Engineer: The target is the putative O-methyltransferase YrrM from Mycoplana dimorpha, possibly just one domain of it: MEFTEDWTTNKLDLWLPVLAEMRDEPTDILEAGTFEGRSAIALLDYMPKSRITCIDHFKDADVEGRFDRNMAAYGDRVTKRKGSAVVIMEQLRRKHASYDLIYLDCAKERTGAFIVSALGWHMLKVGGIIIWDDLNWQKTRNPARRAEPGSKLFIKTFWRSMKVLHHPVSNPRWSGQLIARKVSDDWPDYELPDM

The starting design is an 89-residue minibinder: MDDDDDDRREERRRRRREAIEEFDINDKLFQSVKELFELKAEMKIRRKKFSPEEKKKIFRKDRRLLRRMTQIFELDRMDLLEELEELER

A model of the two together, with the target as the first chain:
Amino acid sequence: MEFTEDWTTNKLDLWLPVLAEMRDEPTDILEAGTFEGRSAIALLDYMPKSRITCIDHFKDADVEGRFDRNMAAYGDRVTKRKGSAVVIMEQLRRKHASYDLIYLDCAKERTGAFIVSALGWHMLKVGGIIIWDDLNWQKTRNPARRAEPGSKLFIKTFWRSMKVLHHPVSNPRWSGQLIARKVSDDWPDYELPDM
Amino acid sequence: MDDDDDDRREERRRRRREAIEEFDINDKLFQSVKELFELKAEMKIRRKKFSPEEKKKIFRKDRRLLRRMTQIFELDRMDLLEELEELER
Repeated sequence: MEFTEDWTTNKLDLWLPVLAEMRDEPTDILEAGTFEGRSAIALLDYMPKSRITCIDHFKDADVEGRFDRNMAAYGDRVTKRKGSAVVIMEQLRRKHASYDLIYLDCAKERTGAFIVSALGWHMLKVGGIIIWDDLNWQKTRNPARRAEPGSKLFIKTFWRSMKVLHHPVSNPRWSGQLIARKVSDDWPDYELPDM
Repeated sequence: MDDDDDDRREERRRRRREAIEEFDINDKLFQSVKELFELKAEMKIRRKKFSPEEKKKIFRKDRRLLRRMTQIFELDRMDLLEELEELER
């Protein structure tokens, strides 16, 4: 069995110091953009009392098949939700779902990225951890309409309600992850970010 | 050849339906998020003793955020409209 261990090892190096306090606690995890489940498995293995809800479109049947096989050993610790992240997260919000850890890796559009950031933030417990991945990636059909991704607008707006535990690096070879703890459920003091 | 043309027309119709559905979902959820932010700003004001001037400042800042949210939505709307034109009749 071969994995891209350097990719997984790099994520673990970022996560382990941040997640150490949660390791032995029952935790509820939400992942939007789970792909083949590699990140979900790393979290489940590191936090043996955790349960995860994994969201992906799973439009590629080979990806979905690998996800299903990879997650089979984790049994009822894994809940698969196939579909649009914005739709599924709104459904979870209406059911009053709440999470200790939220991982967002589904930033396709500016608006969609903002929506899932807001929904994830709402469902995140105070003291909980949120991870934004792919902050430098943006889907656009017209380069003349490039703009800040919606996740960056959210992060800048709610900056004072979070304690940033890891800043994304400016290296083009590294994914742009921001890791933060939610320290307040209050609305921020409003300094609108520059665009 | 005729079967290939029918398959490609059906594929374009499917892609149009998906793009329209995605636009409608995002529009509805954007309005829901906007309403949630307006409610949370109101609750913050009601929970704390703010002067009238402080309340005005909070509302001005909240409206600036809503304008930026509208700007990113309009850019995505423009991109969707171009996609629909490419897939149209």

Where do they meet?

Analyst: The binder's first helix lies against a largely hydrophobic patch that includes the target's Val87, Phe114, Ile115, Phe158 and Trp187. Its second helix runs from the target's Tyr190 past Leu153 to Arg110 and Arg145. All structures and binding outcomes here are computed from modelled interfaces, not measured.

Engineer: Each step builds on the baseline, the best design so far. After changing lysine 44 to tyrosine, is the binder predicted to bind more or less avidly?

Analyst: More avidly, the predictions suggest. In the first helix, Lys44 only grazes the target's Asp189. Tyr44 rests against the target's Trp187, and the binder's Ala41 joins it there. An aromatic ring probably covers that tryptophan better than a flexible, charged chain does. Tyr44 enters the baseline.

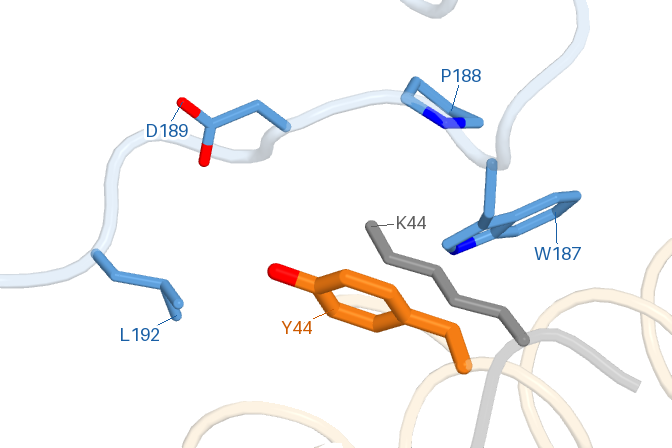
Lysine 44 to tyrosine, with the old side chain gray, the new one orange, and the target's Trp187, Pro188, Asp189 and Leu192 blue. Dashes in these pictures mark polar contacts in a single prediction; the description keeps to bonds found in a majority of the models.

Engineer: Could glutamate 86 to alanine boost predicted avidity?

Analyst: No, it is predicted to reduce binding. Near the end of the second helix, Glu86 forms a salt bridge with the target's Arg141. Alanine lacks the charge and reach to replace it and makes no lasting contact, which plausibly explains the loss. Glu86 stays.

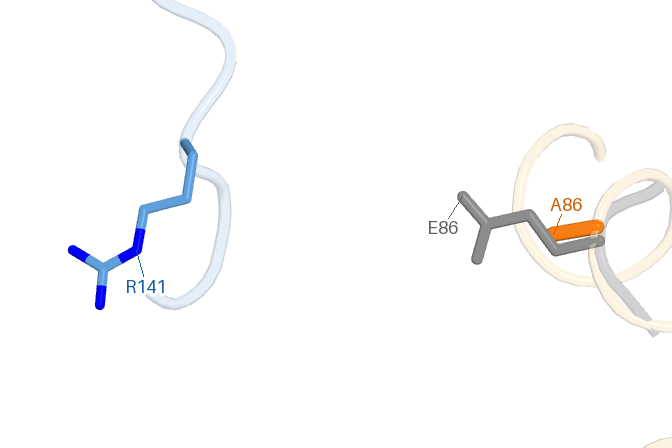
Glutamate 86 to alanine beside the target's Arg141.

Engineer: Is the asparagine 26 to serine variant predicted to bind less well than the baseline?

Analyst: Yes, much weaker binding is predicted. Asn26, in the first helix, sits against the target's Ile115, while serine only brushes Val86, Thr111 and Ile115. The binder shifts, gaining contacts through its Glu21 and Glu22, but its Phe37 leaves the target's Phe114 and its Ala41 leaves Trp187. Serine may be too small to keep the helix seated, so Asn26 remains.

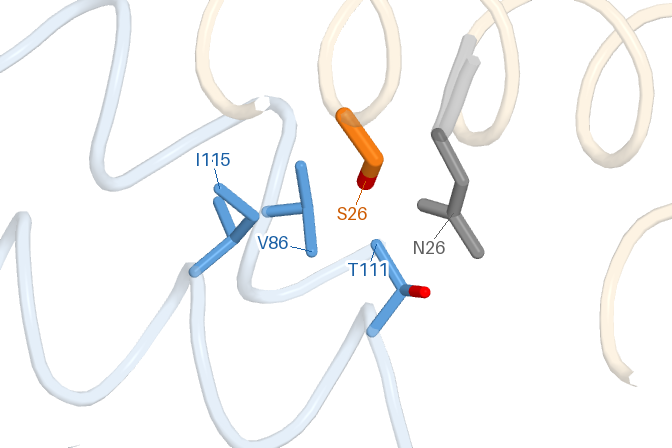
Asparagine 26 to serine near the target's Val86, Thr111 and Ile115.

Engineer: If we change glutamate 22 to valine, phenylalanine 73 to isoleucine and aspartate 79 to glutamate, do we lose computed affinity?

Analyst: Yes, predicted affinity falls sharply, and no reliable binding arrangement emerges. In the baseline, first-helix Glu22 and second-helix Phe73 hardly reach the target's His57 and Thr111, respectively. Asp79, also in the second helix, pairs with the target's Arg110 and Arg145. A longer acid might misplace that charge, but no single substitution can be blamed. All three are dropped.

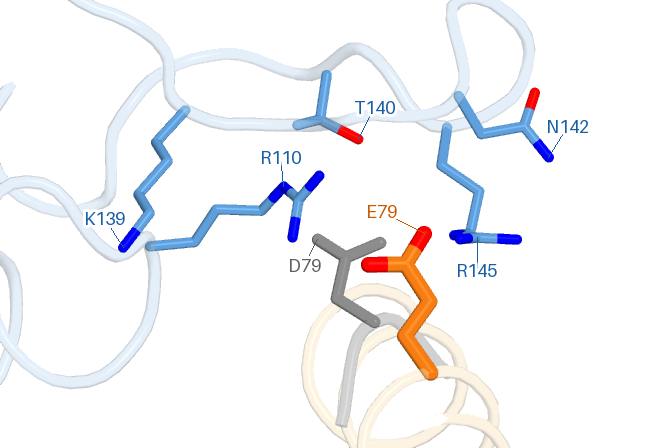
Aspartate 79 to glutamate, overlaid on the earlier pose, near the target's Arg110 and Arg145.

Engineer: After phenylalanine 50 to valine, glutamate 54 to isoleucine and methionine 69 to tryptophan, is modelled binding more or less avid?

Analyst: Far less avid in the prediction, with no dependable placement of the binder. Phe50 in the connecting loop and Glu54 in the second helix have no stable target contacts to lose. Met69, further along, lies against the target's Phe114, where a rigid tryptophan might not fit. The other two could also disturb the binder's fold, so the cause is unresolved. The baseline stands.

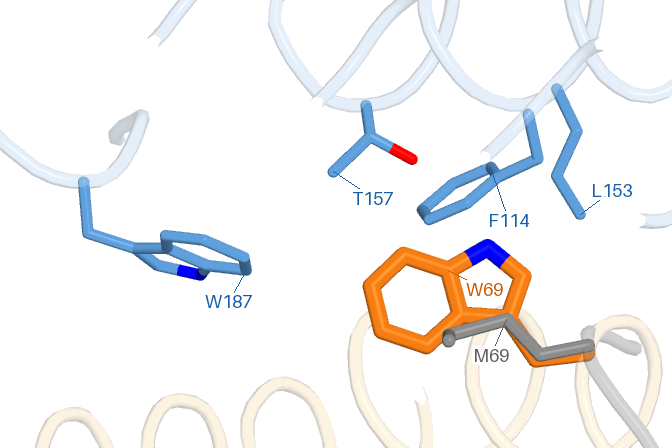
Methionine 69 to tryptophan among the target's Phe114, Leu153, Thr157 and Trp187.

Engineer: Could phenylalanine 37 to glutamine strengthen predicted binding?

Analyst: No, the model has it weakening. From the first helix, Phe37 nestles among the target's Phe114, Phe158 and Trp187. Glutamine retains only Trp187, though the binder's Glu83 picks up the target's Arg141. A polar side chain seems a poor match for this aromatic pocket. We keep Phe37.

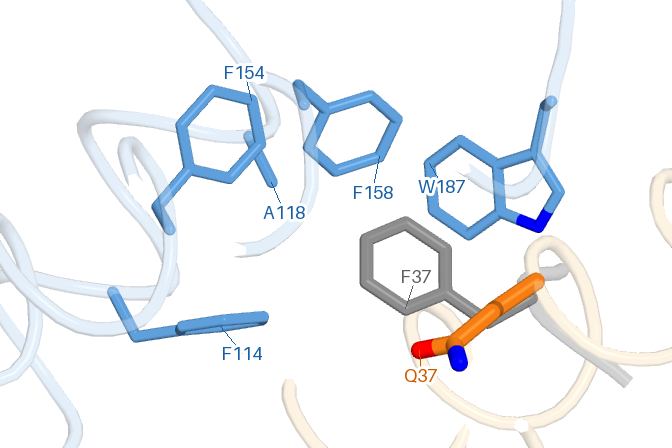
Phenylalanine 37 to glutamine amid the target's Phe114, Phe158 and Trp187.

Engineer: Is the lysine 61 to phenylalanine variant expected to bind less well than the baseline?

Analyst: No, much better binding is expected. Lys61, in the second helix, lies along the target's Tyr190 and Glu191. Phe61 fits among Thr157, Trp187, Pro188, Tyr190 and Leu192, a mostly nonpolar hollow that probably prefers a ring to a charge. The binder's Leu65 lets go of the target's Leu153, but its Leu36 gains His122, Phe37 gains Ala118, and Lys40 pairs with Asp185. Phe61 joins the baseline.

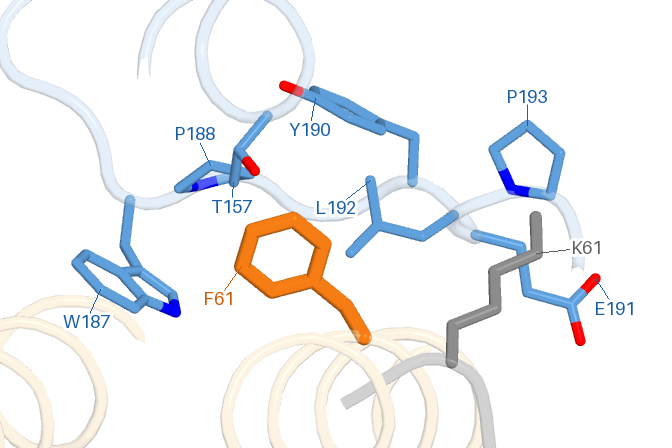
Lysine 61 to phenylalanine with the target's Thr157, Trp187, Pro188, Tyr190 and Leu192.

Engineer: Does methionine 78 to proline cost us modelled affinity?

Analyst: Yes, predicted affinity drops steeply, and the binder has no trustworthy pose. Met78 leans on the target's Arg145 from the second helix. Proline lacks the backbone amide hydrogen that a helix uses, so it may distort the stretch carrying the binder's Asp76 and Asp79. Methionine stays.

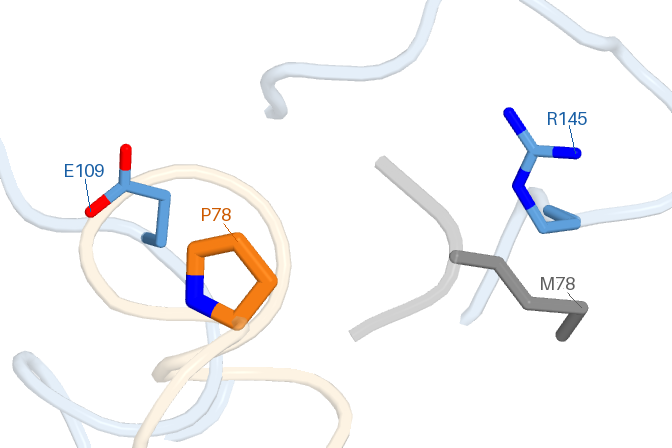
Methionine 78 to proline, overlaid on the earlier pose, near the target's Glu109 and Arg145.

Engineer: With arginine 47 to tryptophan, is the binder predicted to be more or less avid?

Analyst: Much less avid, according to the model, which cannot place it with confidence. Arg47, late in the first helix, makes a salt bridge with the target's Asp186. Tryptophan removes the charge and adds bulk, and either could matter, though one salt bridge hardly explains so large a loss. Arg47 is retained.

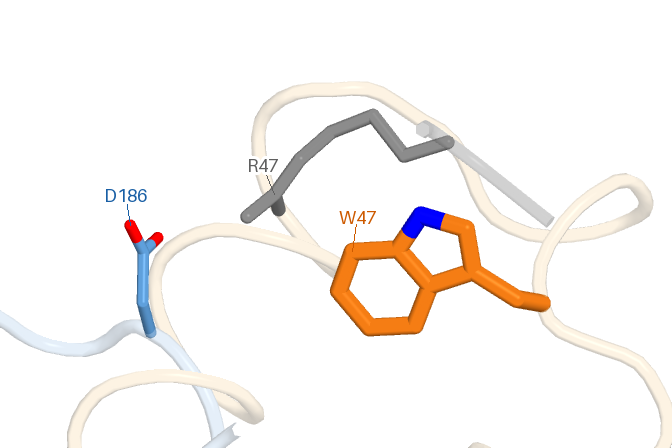
Arginine 47 to tryptophan, overlaid on the earlier pose, beside the target's Asp186.

Engineer: Could leucine 29 to valine, glutamate 54 to lysine and arginine 68 to lysine together boost computed avidity?

Analyst: Yes, they are predicted to boost it. In the first helix, Val29 keeps leucine's contacts with the target's Val86, Glu90 and Ile115. In the second, Lys54 forms a salt bridge with the target's Asp189, where glutamate has no steady partner. Lys68 keeps arginine's contacts with the target's Leu153 and Met195 and adds Leu192.

Elsewhere, the binder's Ser32 gains hydrogen bonds to the target's Arg93 and Arg94, while its Lys40 and Lys48 lose salt bridges. The charge reversal at 54 is an appealing explanation, but nothing isolates it. All three enter the baseline.

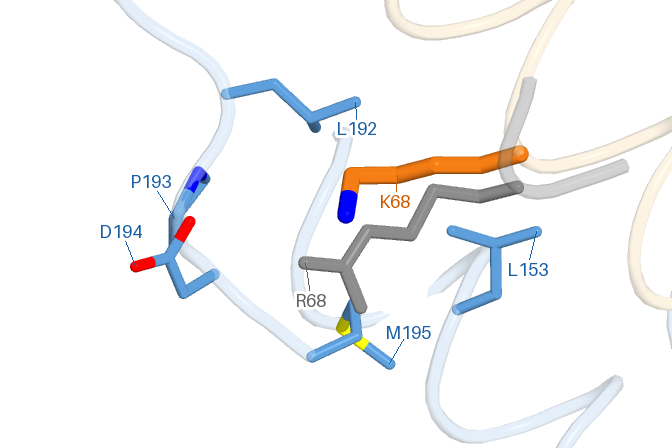
Arginine 68 to lysine near the target's Leu153, Leu192 and Met195.

Engineer: On this baseline, is weaker binding expected from methionine 78 to proline?

Analyst: Yes, far weaker binding is predicted. Here neither residue holds a target contact, yet the binder moves: its Ile25 loses the target's Val87, and its Phe30 loses Thr111 and Ile115. That again suggests a disturbed helix backbone. The proline is discarded.

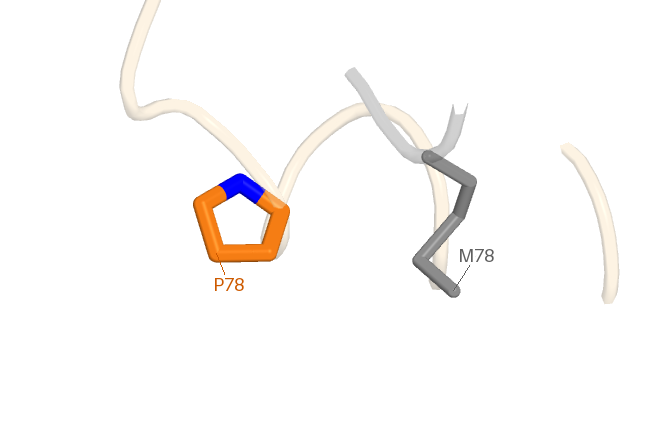
Methionine 78 to proline, with the old binder overlaid on the new pose and no target residue close enough to draw.

Engineer: If we change isoleucine 58 to leucine, arginine 64 to lysine and glutamate 88 to alanine, do we lose predicted affinity?

Analyst: Yes, computed affinity falls a long way. All three lie in the second helix. Position 58 moves from the target's Asp189 to Leu192. Arg64 hydrogen-bonds to the backbone of the target's Leu192 and pairs with Asp194, whereas Lys64 here only rests on Met195. Position 88 has no persistent contact either way. The binder's Lys54 also loses packing against Asp189, and its Phe30 against Phe114. The grip on this target loop seems rearranged, but no one substitution is singled out. None is kept.

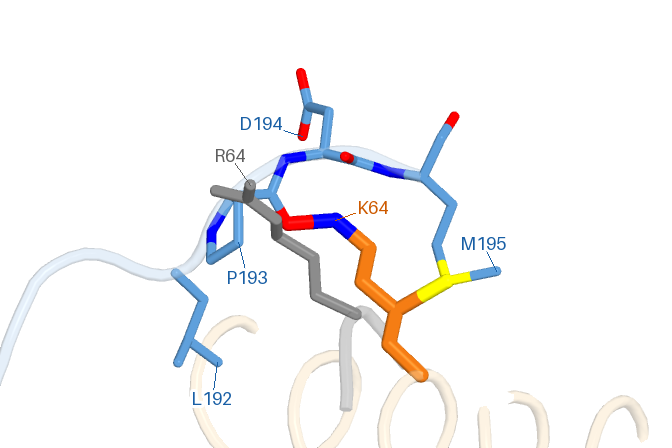
Arginine 64 to lysine beside the target's Leu192, Pro193, Asp194 and Met195.

Engineer: After phenylalanine 37 to lysine, is modelled binding more or less avid?

Analyst: Far less avid, the prediction says, and no credible pose appears. Phe37 now contacts the target's Phe114, Ala118, Phe158 and Trp187. Lysine would put a charge in that greasy pocket. Together with the glutamine result, this suggests the site needs a large nonpolar group. Phe37 stays.

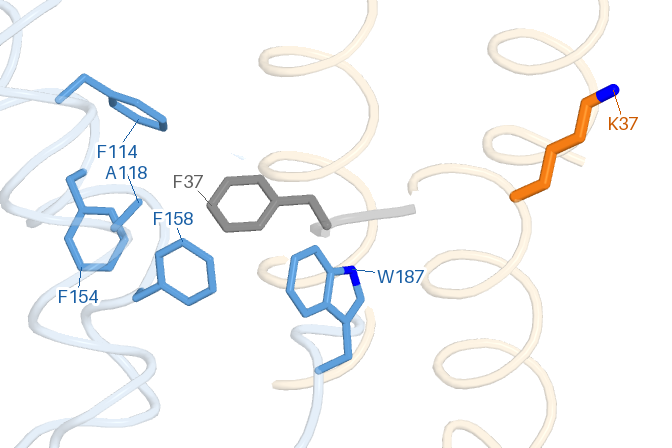
Phenylalanine 37 to lysine, overlaid on the earlier pose, among the target's Phe114, Ala118, Phe158 and Trp187.

Engineer: Could arginine 64 to lysine alone improve computed avidity?

Analyst: No, predicted binding stays about level. This time lysine preserves both the hydrogen bond to the target's Leu192 backbone and the salt bridge with Asp194. The binder's Leu75, Met78 and Asp79 also gain contact with the target's Arg145, without evident benefit. Either positive residue seems to serve, so the earlier triple's loss probably involves the other substitutions or their combination. The baseline keeps Arg64.

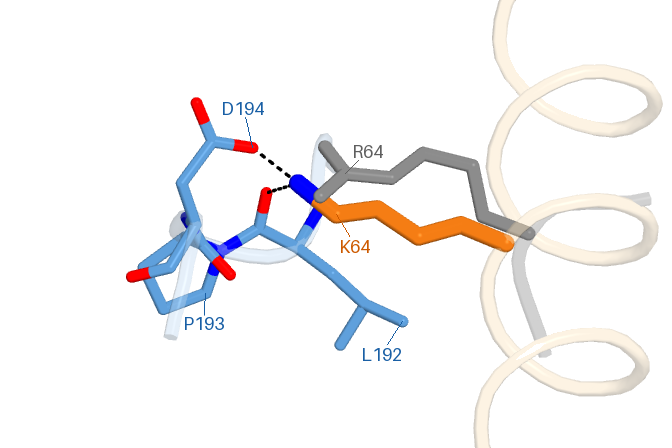
Arginine 64 to lysine next to the target's Leu192, Pro193 and Asp194.

Engineer: Would the isoleucine 72 to leucine variant be predicted to bind less well than the baseline?

Analyst: Yes, much weaker binding is expected, with no convincing pose. Ile72, in the second helix, fits among the target's Arg110, Phe114 and Leu153. Leucine is just as large and hydrophobic but branches further from the backbone, so shape appears to matter here. Ile72 remains.

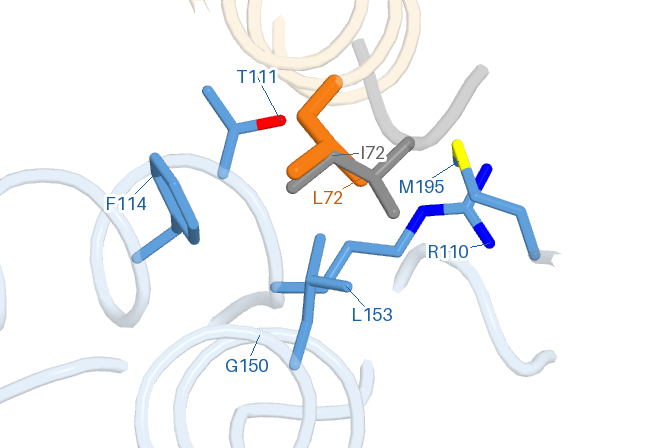
Isoleucine 72 to leucine near the target's Arg110, Phe114 and Leu153.

Engineer: Do we lose predicted affinity with glutamate 22 to glutamine, isoleucine 72 to leucine and methionine 78 to proline?

Analyst: Yes, modelled affinity falls heavily. Gln22 removes a negative charge near the target's Glu109, but the binder shifts and leaves it skimming Arg93, Arg94 and His96. Leu72 abandons isoleucine's pocket and just brushes the target's Val86 and Glu90, while position 78 still has no steady contact. Leu72 and Pro78 each lower predicted binding alone, so the glutamine's own effect is unknown. The baseline is unchanged.

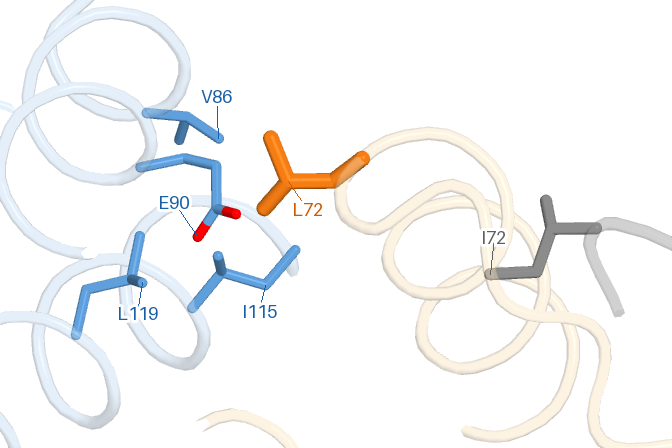
Isoleucine 72 to leucine, with the old binder overlaid on the new pose, near the target's Val86, Glu90, Ile115 and Leu119.

Engineer: Which design comes out best overall?

Analyst: The one carrying Val29, Tyr44, Lys54, Phe61 and Lys68. It has a confidently modelled interface and is predicted to bind far better than the start. Its sequence is: MDDDDDDRREERRRRRREAIEEFDINDKVFQSVKELFELKAEMYIRRKKFSPEKKKKIFRFDRRLLRKMTQIFELDRMDLLEELEELER

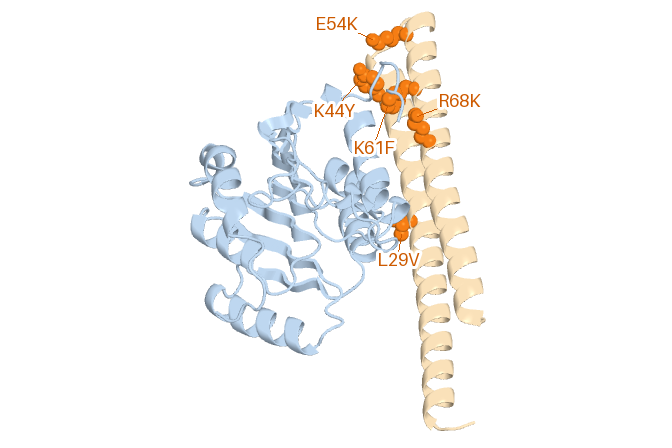
The final complex, with the target pale blue, the binder pale orange and the side chains that differ from the start as orange spheres.

Engineer: So what does this target want from a binder?

Analyst: The predictions favor aromatic side chains around the target's Trp187: binder Phe37 in the pocket with Phe114 and Phe158, Tyr44 against the tryptophan, and Phe61 in the hollow by Tyr190 and Leu192. They also favor isoleucine's shape at binder position 72 and asparagine over serine at 26.

Around that core, they favor complementary charges. Binder Arg47, arginine or lysine at 64, and possibly Lys54 suit the target's Asp186, Asp194 and Asp189, respectively. Binder Asp76 and Asp79 face the target's Arg110, and Glu86 appears worth keeping. The substitutions to avoid are polar or charged residues at 37, serine at 26, tryptophan at 47, leucine at 72 and proline at 78, even where that position makes no target contact.